A histidine on one of the target's helices, its ring able both to stack and to hydrogen-bond, marks one end of this binding site. Beyond it lie isoleucines, prolines and a valine, bordered by charged residues. The target is large ribosomal subunit protein bL9 from a Spirochaetales bacterium, possibly just one domain of it.

Target sequence: MKVILVKDVENVGEEGEIRQVADGYGRNFLLPRGFAIPFSKHGQTIIEQRKRQIEARKEEKRQAALGVKEKLQGMQVVLTMPAGDNGKLFGAVTSGIIAEQLAAQGVVVEKRHISIPGTAIKLVGTYEVRIKVLEREFAVVKVDVKAQEG

The starting design, a 72-residue minibinder: PPSLLEKFKDLLKNAKNYSAEEFLEVFLDIIYRALEIPDEEELEEFRKFYEKYMEEMFEMFEEKEEREEEEQ

The two are predicted to dock like this:
């Protein structure tokens, strides 16, 4: 019998593929478990549309991530940190602190997606921080670390 | 909100109110959601009902497709 797969099935095919299978296998395994449906033109059309919806959502997420990237790259990011007279920070600037500062400026990012030079920033200066906005999209943000007076 | 089993029962009851495409779209949505049921008792209850009416459902769909082809 000819079927359309609703999910990936080992040794049969991938979701959305049209496969010819033995009638017993189709009727007693694939169909009752909801792993496939009998072939039809409407079925093929709907499954292709569902694939297009998934691709459209991926593209929507990509466009949103590019918007976040543009916003990040247009921001002035300044961190004022306690420091000594020699420019050494009392503590360190971590990805967590950078995430908090970005959130304060209207951009929420997960700290695990923030990569700083080295393991921590311990001196005043300007640093390039990489922020993953999508699987293969990064923003490069210049972060100015300044000494807090007082 | 209705359970997935209740949605499937409702689809079968109201089959004539759907075009062939609409019927299959609702059915596929139900099947995709059923594949994600985490509770084994809920999944087994759905499967018992589905297996009982699966053949009737596919027959109703085939009749809908044939009727729509005649109208074109």
């Amino acid at each position: 019998m000819k079927v359309i797969l609703v999910k990936d099935v080992e040794n049969v095919g991938e979701e959305g593929e049209i496969r010819q299978v033995a009638d017993g296998y189709g009727r007693n395994f694939l169909l009752p478990r909801g792993f496939a449906i009998p072939f039809s033109k409407h079925g093929q059309t709907i499954i292709e549309q569902r694939k297009r919806q998934i691709e459209a959502r991926k593209e929507e997420k990509r466009q949103a991530a590019l918007g976040v990237k543009e916003k990040l790259q247009g921001m002035q990011v300044v961190l004022t940190m306690p420091a000594g007279d020699n420019g050494k920070l009392f503590g360190a600037v971590t990805s967590g602190i950078i995430a908090e500062q970005l959130a304060a400026q209207g951009v929420v990012v997960e700290k695990r997606h923030i990569s700083i030079p080295g393991t921590a920033i311990k001196l005043v200066g300007t640093y390039e921080v990489r922020i993953k906005v999508l699987e293969r999209e990064f923003a490069v943000v210049k972060v100015d670390v300044k000494a807090q007076e007082g | 909100p209705p359970s997935l089993l209740e949605k499937f029962k409702d689809l079968l009851k109201n089959a004539k109110n759907y075009s062939a495409e609409e019927f299959l779209e609702v059915f596929l949505d139900i099947i995709y959601r059923a594949l994600e049921i985490p509770d084994e008792e809920e999944l087994e209850e759905f499967r018992k009902f589905y297996e009982k009416y699966m053949e009737e459902m596919f027959e109703m769909f085939e009749e809908k497709e044939e009727r729509e082809e005649e109208e074109q």

Every structure and binding outcome described here comes from computational prediction, not from experiment.

The binder meets the target with its second helix, which carries the contacts from positions 20 to 35, and its third, which carries those from 47 to 65. All mutations are in the binder, and each candidate is made from the running best and compared with it.

## Candidate 1

Q: What does L28I/Y32R do to the starting design?

A: Computed binding goes down. In the starting design, Leu28 rests on target Ile37 and Ile46. Binder Tyr32 lies against target Val6, Glu15 and Arg50, hydrogen-bonding to Glu15 and the Val6 backbone. The candidate has no reliable pose, so its contacts are unknown. Trading a ring for a positive charge beside Arg50 may be the larger disturbance.

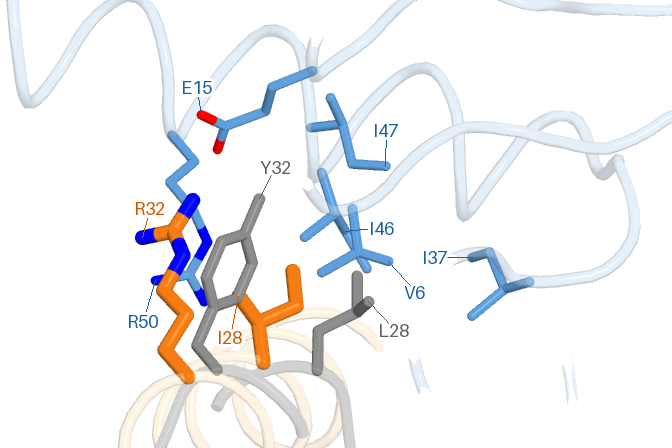
L28I/Y32R, overlaid on the earlier pose near target Val6, Glu15, Ile37, Ile46 and Arg50, with old side chains gray, new ones orange and target residues blue. In every panel, a dashed line is a polar contact in that particular model; the text counts only contacts that most of the models share.

## Candidate 2

Q: How does the binder fare with two new tyrosines, I31Y/E65Y?

A: Predicted binding is greatly reduced. Binder Ile31 only grazes target Val6 and Gly34, while binder Glu65 touches and hydrogen-bonds to target His42. The model cannot place the candidate with confidence. A ring may be too bulky at 31, or the glutamate may be missed.

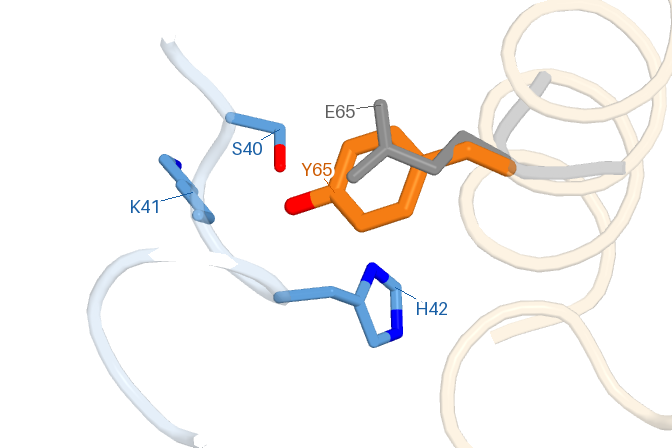
E65Y, overlaid on the earlier pose beside target Ser40, Lys41 and His42.

## Candidate 3

Q: What follows from L24K/L28E?

A: The modelled interface deteriorates sharply, leaving no dependable pose. The two binder leucines cover target Ile37, His42 and Ile46, a largely nonpolar patch. Lysine and glutamate would have to shed water to sit there, which probably costs more than they can repay.

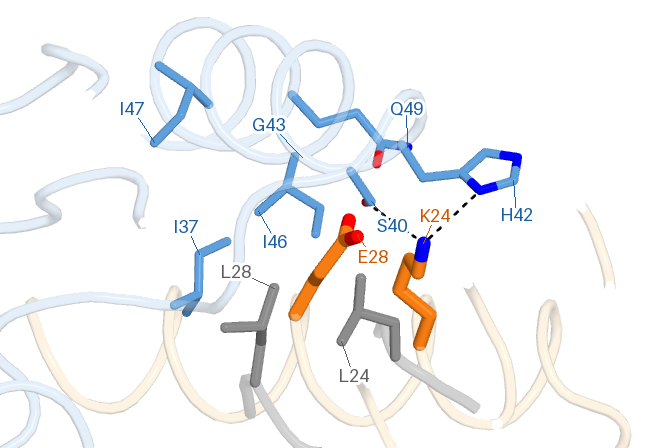
L24K/L28E near target Ile37, His42, Ile46 and Ile47.

## Candidate 4

Q: And L24V/E65R?

A: The pair is predicted to be deleterious. Binder Leu24 and Glu65 both contact target His42, and Leu24 also reaches Ile46. Valine may fall short, and arginine reverses the charge next to the histidine, but the pose is too uncertain to confirm either explanation. The starting design remains the running best.

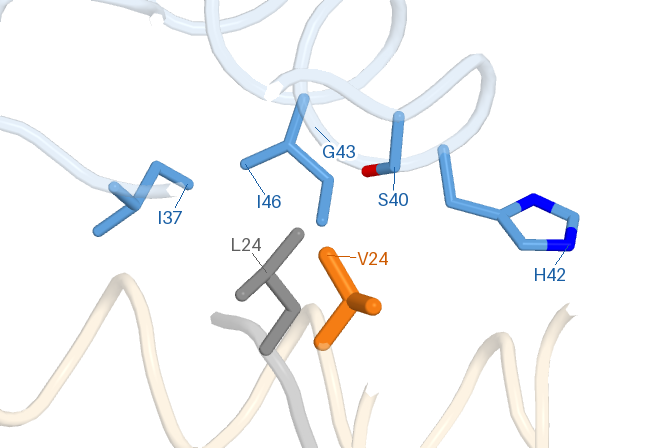
L24V beside target His42, Gly43 and Ile46.

## Candidate 5

Q: What is the effect of I31L/E51A?

A: Computed binding goes up, and both mutations are carried forward. Binder Leu31 settles against target Val6, which isoleucine only brushed, perhaps because leucine branches farther from the backbone. Binder Ala51 gives up most of the glutamate's contact with target Pro32.

Backbone hydrogen bonds shift too. Binder Arg47 gains one to target Arg33 and binder Glu65 one to target His42, while binder Tyr50 loses its bond to target Leu31. The benefit cannot be assigned to either mutation alone.

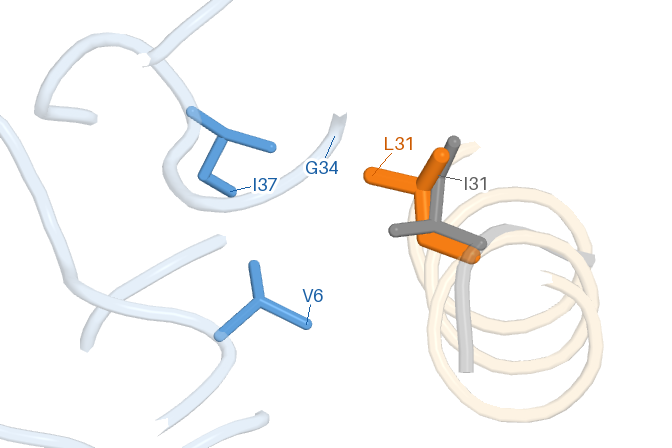
I31L near target Val6, Gly34 and Ile37.

## Candidate 6

Q: Where does L35V/F61E lead?

A: Predicted binding is much reduced, and no pose can be trusted. In the running best, Leu35 nestles among target Val6, Lys7 and Phe35, and Phe61 lies over target Ser40 and His42. Shortening one and charging the other plausibly loosens both ends of the interface at once.

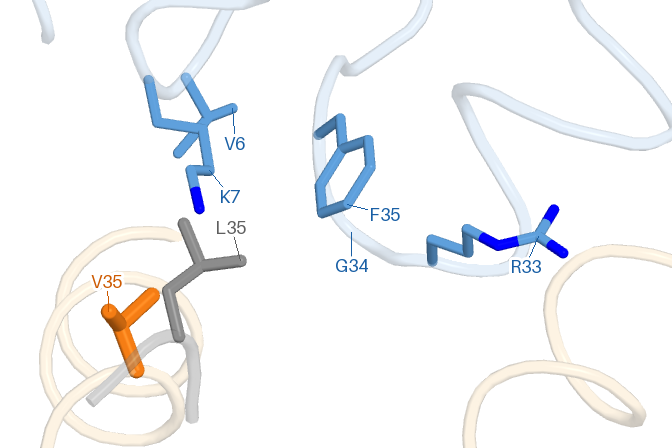
L35V beside target Val6, Lys7 and Phe35.

## Candidate 7

Q: What happens with L28I/E59R?

A: The modelled interface improves, making this the running best. Binder Leu28 had been touching only target Ile37, whereas Ile28 also reaches Ile46 and Ile47. Binder position 59 has no lasting target contact with either side chain. Target His42 loses its contact with binder Ala20 and its backbone bond to binder Glu65.

A closer fit among the isoleucines is the likeliest explanation, although the charge reversal could contribute. The result also points to Y32R as the trouble in candidate 1.

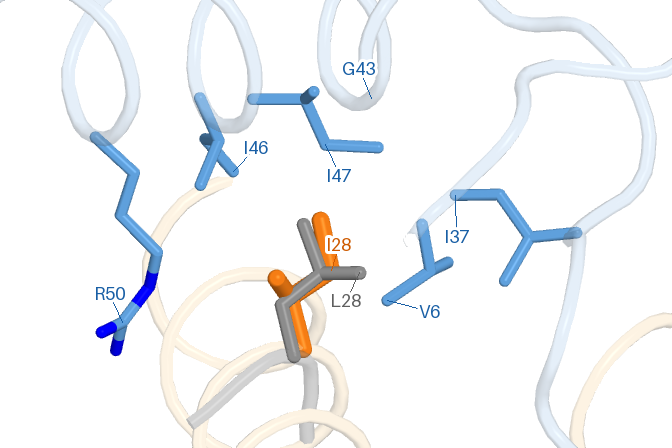
L28I among target Ile37, Ile46 and Ile47.

## Candidate 8

Q: How does L31A/A51R compare?

A: It is predicted to be strongly deleterious and yields no convincing pose. Binder Leu31 covers target Val6, a job for which alanine is probably too short. Binder Ala51 now sits against target Pro32, where arginine would add bulk and bring positive charge near target Arg33.

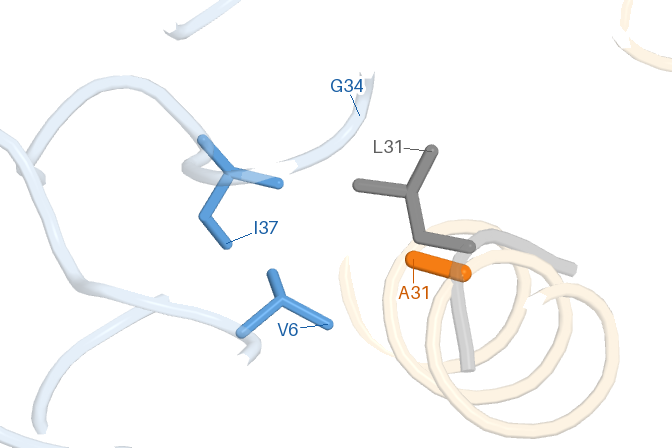
L31A near target Val6, Gly34 and Ile37.

## Candidate 9

Q: What comes of L24M/E25Y?

A: Predicted binding is improved, and both mutations stay. Binder Met24 touches target His42, Gly43 and Ile46, just as leucine did. Binder Tyr25, like the glutamate before it, leans on Ile46. Elsewhere, binder Tyr32 picks up target Ile54.

The mutated positions keep their partners, so the contacts explain little. A flexible methionine may fit more snugly, and a ring may be a better neighbour for isoleucine than a carboxylate is.

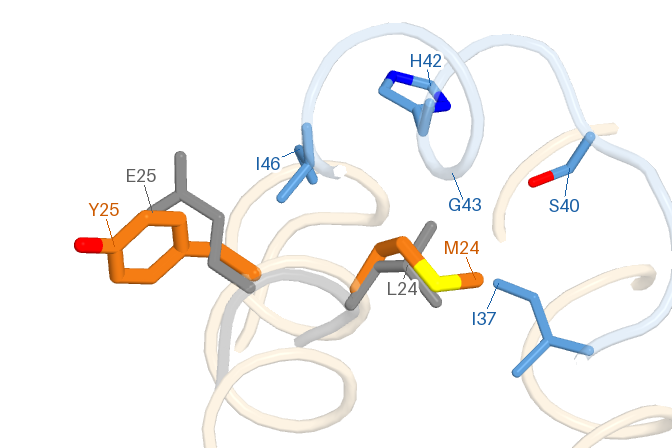
L24M/E25Y next to target His42, Gly43 and Ile46.

## Candidate 10

Q: What does the model make of Y32K/M54V?

A: Computed binding goes down steeply. Binder Lys32 forms a salt bridge with target Glu15, hydrogen-bonds to the Val6 backbone and still touches Val6 and Arg50, but loses the tyrosine's contact with Ile54. Binder Val54 keeps target Leu31 and lets go of Pro32, which methionine also covered. Binder Phe58 gains target Ile37.

A new salt bridge is thus no guarantee of progress. Here the lost nonpolar coverage, at either position or both, seems to outweigh it.

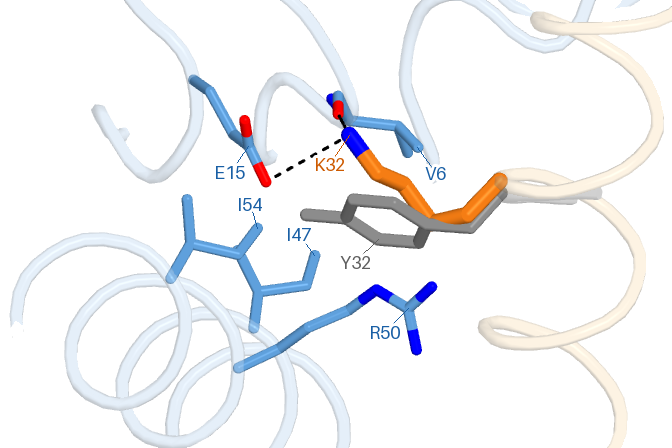
Y32K near target Val6, Glu15, Arg50 and Ile54.

## Candidate 11

Q: What about E21N/M24L?

A: The modelled interface deteriorates. Binder Glu21 rests on target His42, but the shorter Asn21 only skims His42 and Ile46. Restoring leucine at binder position 24 keeps those two target partners and drops Gly43. Both changes thin the coverage of this target helix, and either could be responsible.

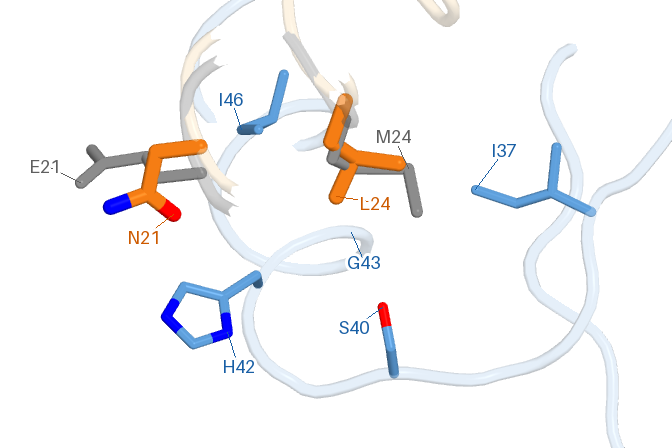
E21N/M24L beside target His42, Gly43 and Ile46.

## Candidate 12

Q: How do two branched side chains, Y32V/E65I, perform?

A: Predicted binding is reduced. Binder Val32 scarcely reaches target Val6 and Arg50, and the tyrosine's contacts with Glu15 and Ile54 disappear. Binder Ile65 still touches target His42 but cannot hydrogen-bond to it. Nonpolar character alone seems a poor substitute for reach and a polar tip.

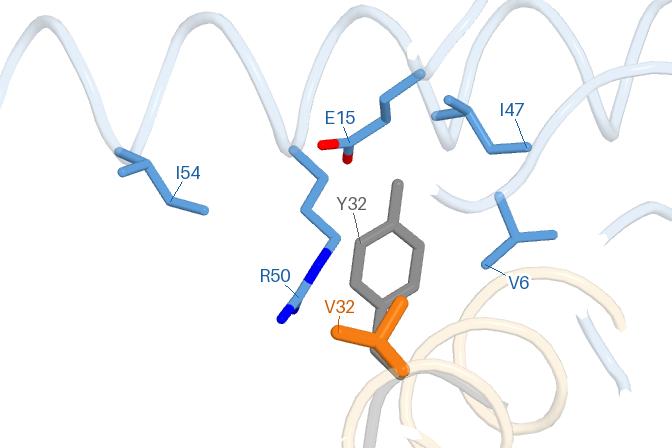
Y32V near target Val6, Glu15, Arg50 and Ile54.

## Candidate 13

Q: What is the result of E55P/F61R?

A: Computed binding goes down a long way. Binder Glu55 forms a salt bridge with target Arg27, which proline abolishes while probably also straining the helix. Binder Arg61 loses the phenylalanine's contact with target His42 and only brushes Pro38, Phe39 and Ser40. Binder Met24 also slips off target Gly43, and binder Arg47 loses its bond to the backbone of target Arg33, suggesting a wider disturbance.

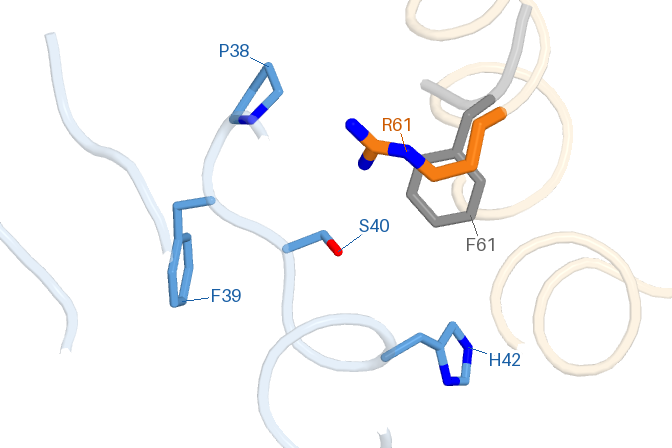
F61R beside target Pro38, Phe39, Ser40 and His42.

## Candidate 14

Q: How does I28L/Y32R play out?

A: This combination is predicted to be highly deleterious, with no credible pose. It replaces binder Ile28, which touches target Ile37, Gly43, Ile46 and Ile47, together with the tyrosine spanning target Val6, Glu15, Arg50 and Ile54. Arginine at 32 has now accompanied a decline with either isoleucine or leucine at 28, strengthening the case against it.

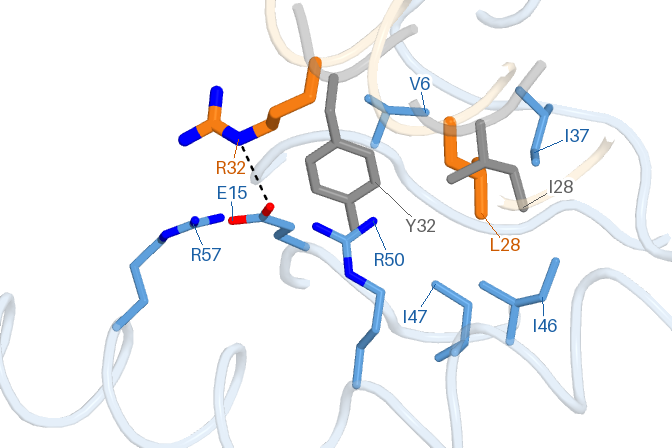
I28L/Y32R near target Val6, Glu15, Ile37, Ile46, Ile47 and Arg50.

## Candidate 15

Q: What changes with L31E/Y50I?

A: The modelled interface deteriorates markedly. Binder Glu31 leaves target Val6 and has only a glancing contact with Gly34. Binder Ile50 has no stable partner, whereas tyrosine lay against target Pro32, and binder Met24 loses target Gly43. Rings and prolines generally pair well, and a carboxylate is a poor match for valine, so both mutations may contribute.

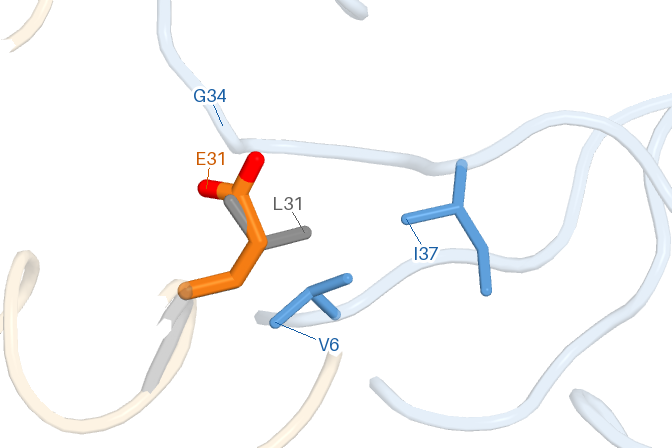
L31E near target Val6, Gly34 and Ile37.

## Candidate 16

Q: What does E21Y/E55D bring?

A: Predicted binding is improved, and both mutations are kept. Binder Tyr21 retains the glutamate's contact with target His42, extends to Ile46 and hydrogen-bonds to Gln49. Binder Asp55, though shorter than glutamate, preserves the salt bridge with target Arg27. The new contacts make tyrosine the likelier source of the gain, although it is not tested alone.

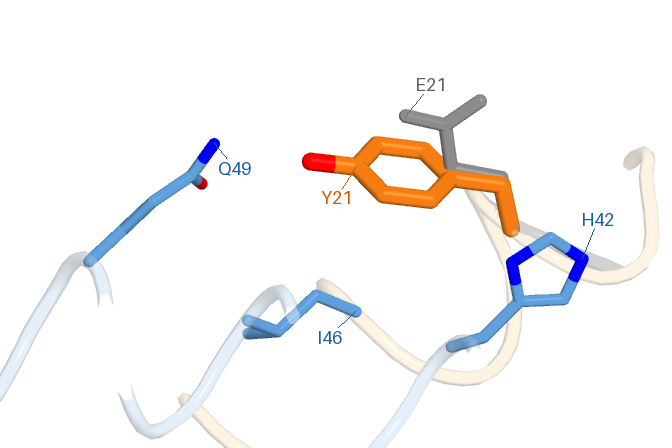
E21Y beside target His42, Ile46 and Gln49.

## The overall best

Candidate 16 is the best design, with a confidently modelled interface and predicted binding far above that of the start. It carries E21Y/L24M/E25Y/L28I/I31L/E51A/E55D/E59R.

Final sequence: PPSLLEKFKDLLKNAKNYSAYEFMYVFIDILYRALEIPDEEELEEFRKFYAKYMDEMFRMFEEKEEREEEEQ

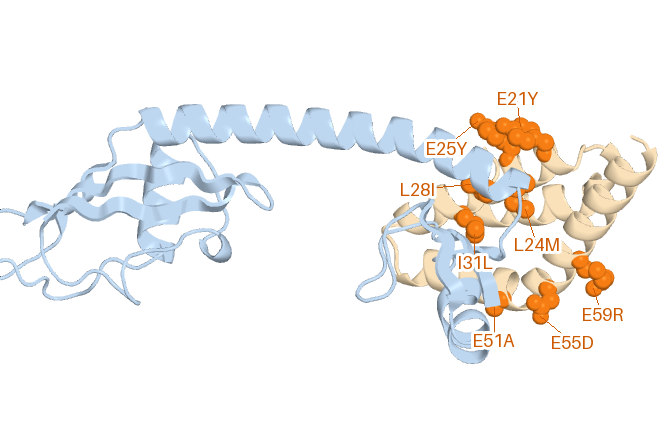
The final complex, with the target pale blue, the binder pale orange and side chains that differ from the start shown as orange spheres.

## What this target wants

The predictions favor broad, mostly nonpolar coverage of target Ile37, His42, Ile46 and Ile47. On the binder's second helix, that means tyrosines at 21 and 25, methionine at 24, phenylalanine at 27 and isoleucine at 28. Around target Val6, they favor binder leucines at 31 and 35 and tyrosine at 32, whose ring packs while its hydroxyl can bond to target Glu15.

On the third helix, the best design keeps Tyr50 and Met54 against target Pro32, Phe58 against Pro38, and Phe61 against Ser40 and His42. Charge is accommodated where it finds a polar partner: binder Asp55 pairs with target Arg27, binder Asp29 with target Arg50, and binder Arg47 with the backbone of target Arg33.

The predictions disfavor charged side chains at binder positions 24, 28, 31, 32 and 61, smaller ones at 21, 24, 31, 32, 35, 50 and 54, and proline at 55. Tyrosine at 31, arginine at 51 and replacements for Glu65 also appear only in candidates that decline. Because every mutation is tested with a partner, these preferences are inferences from pairs.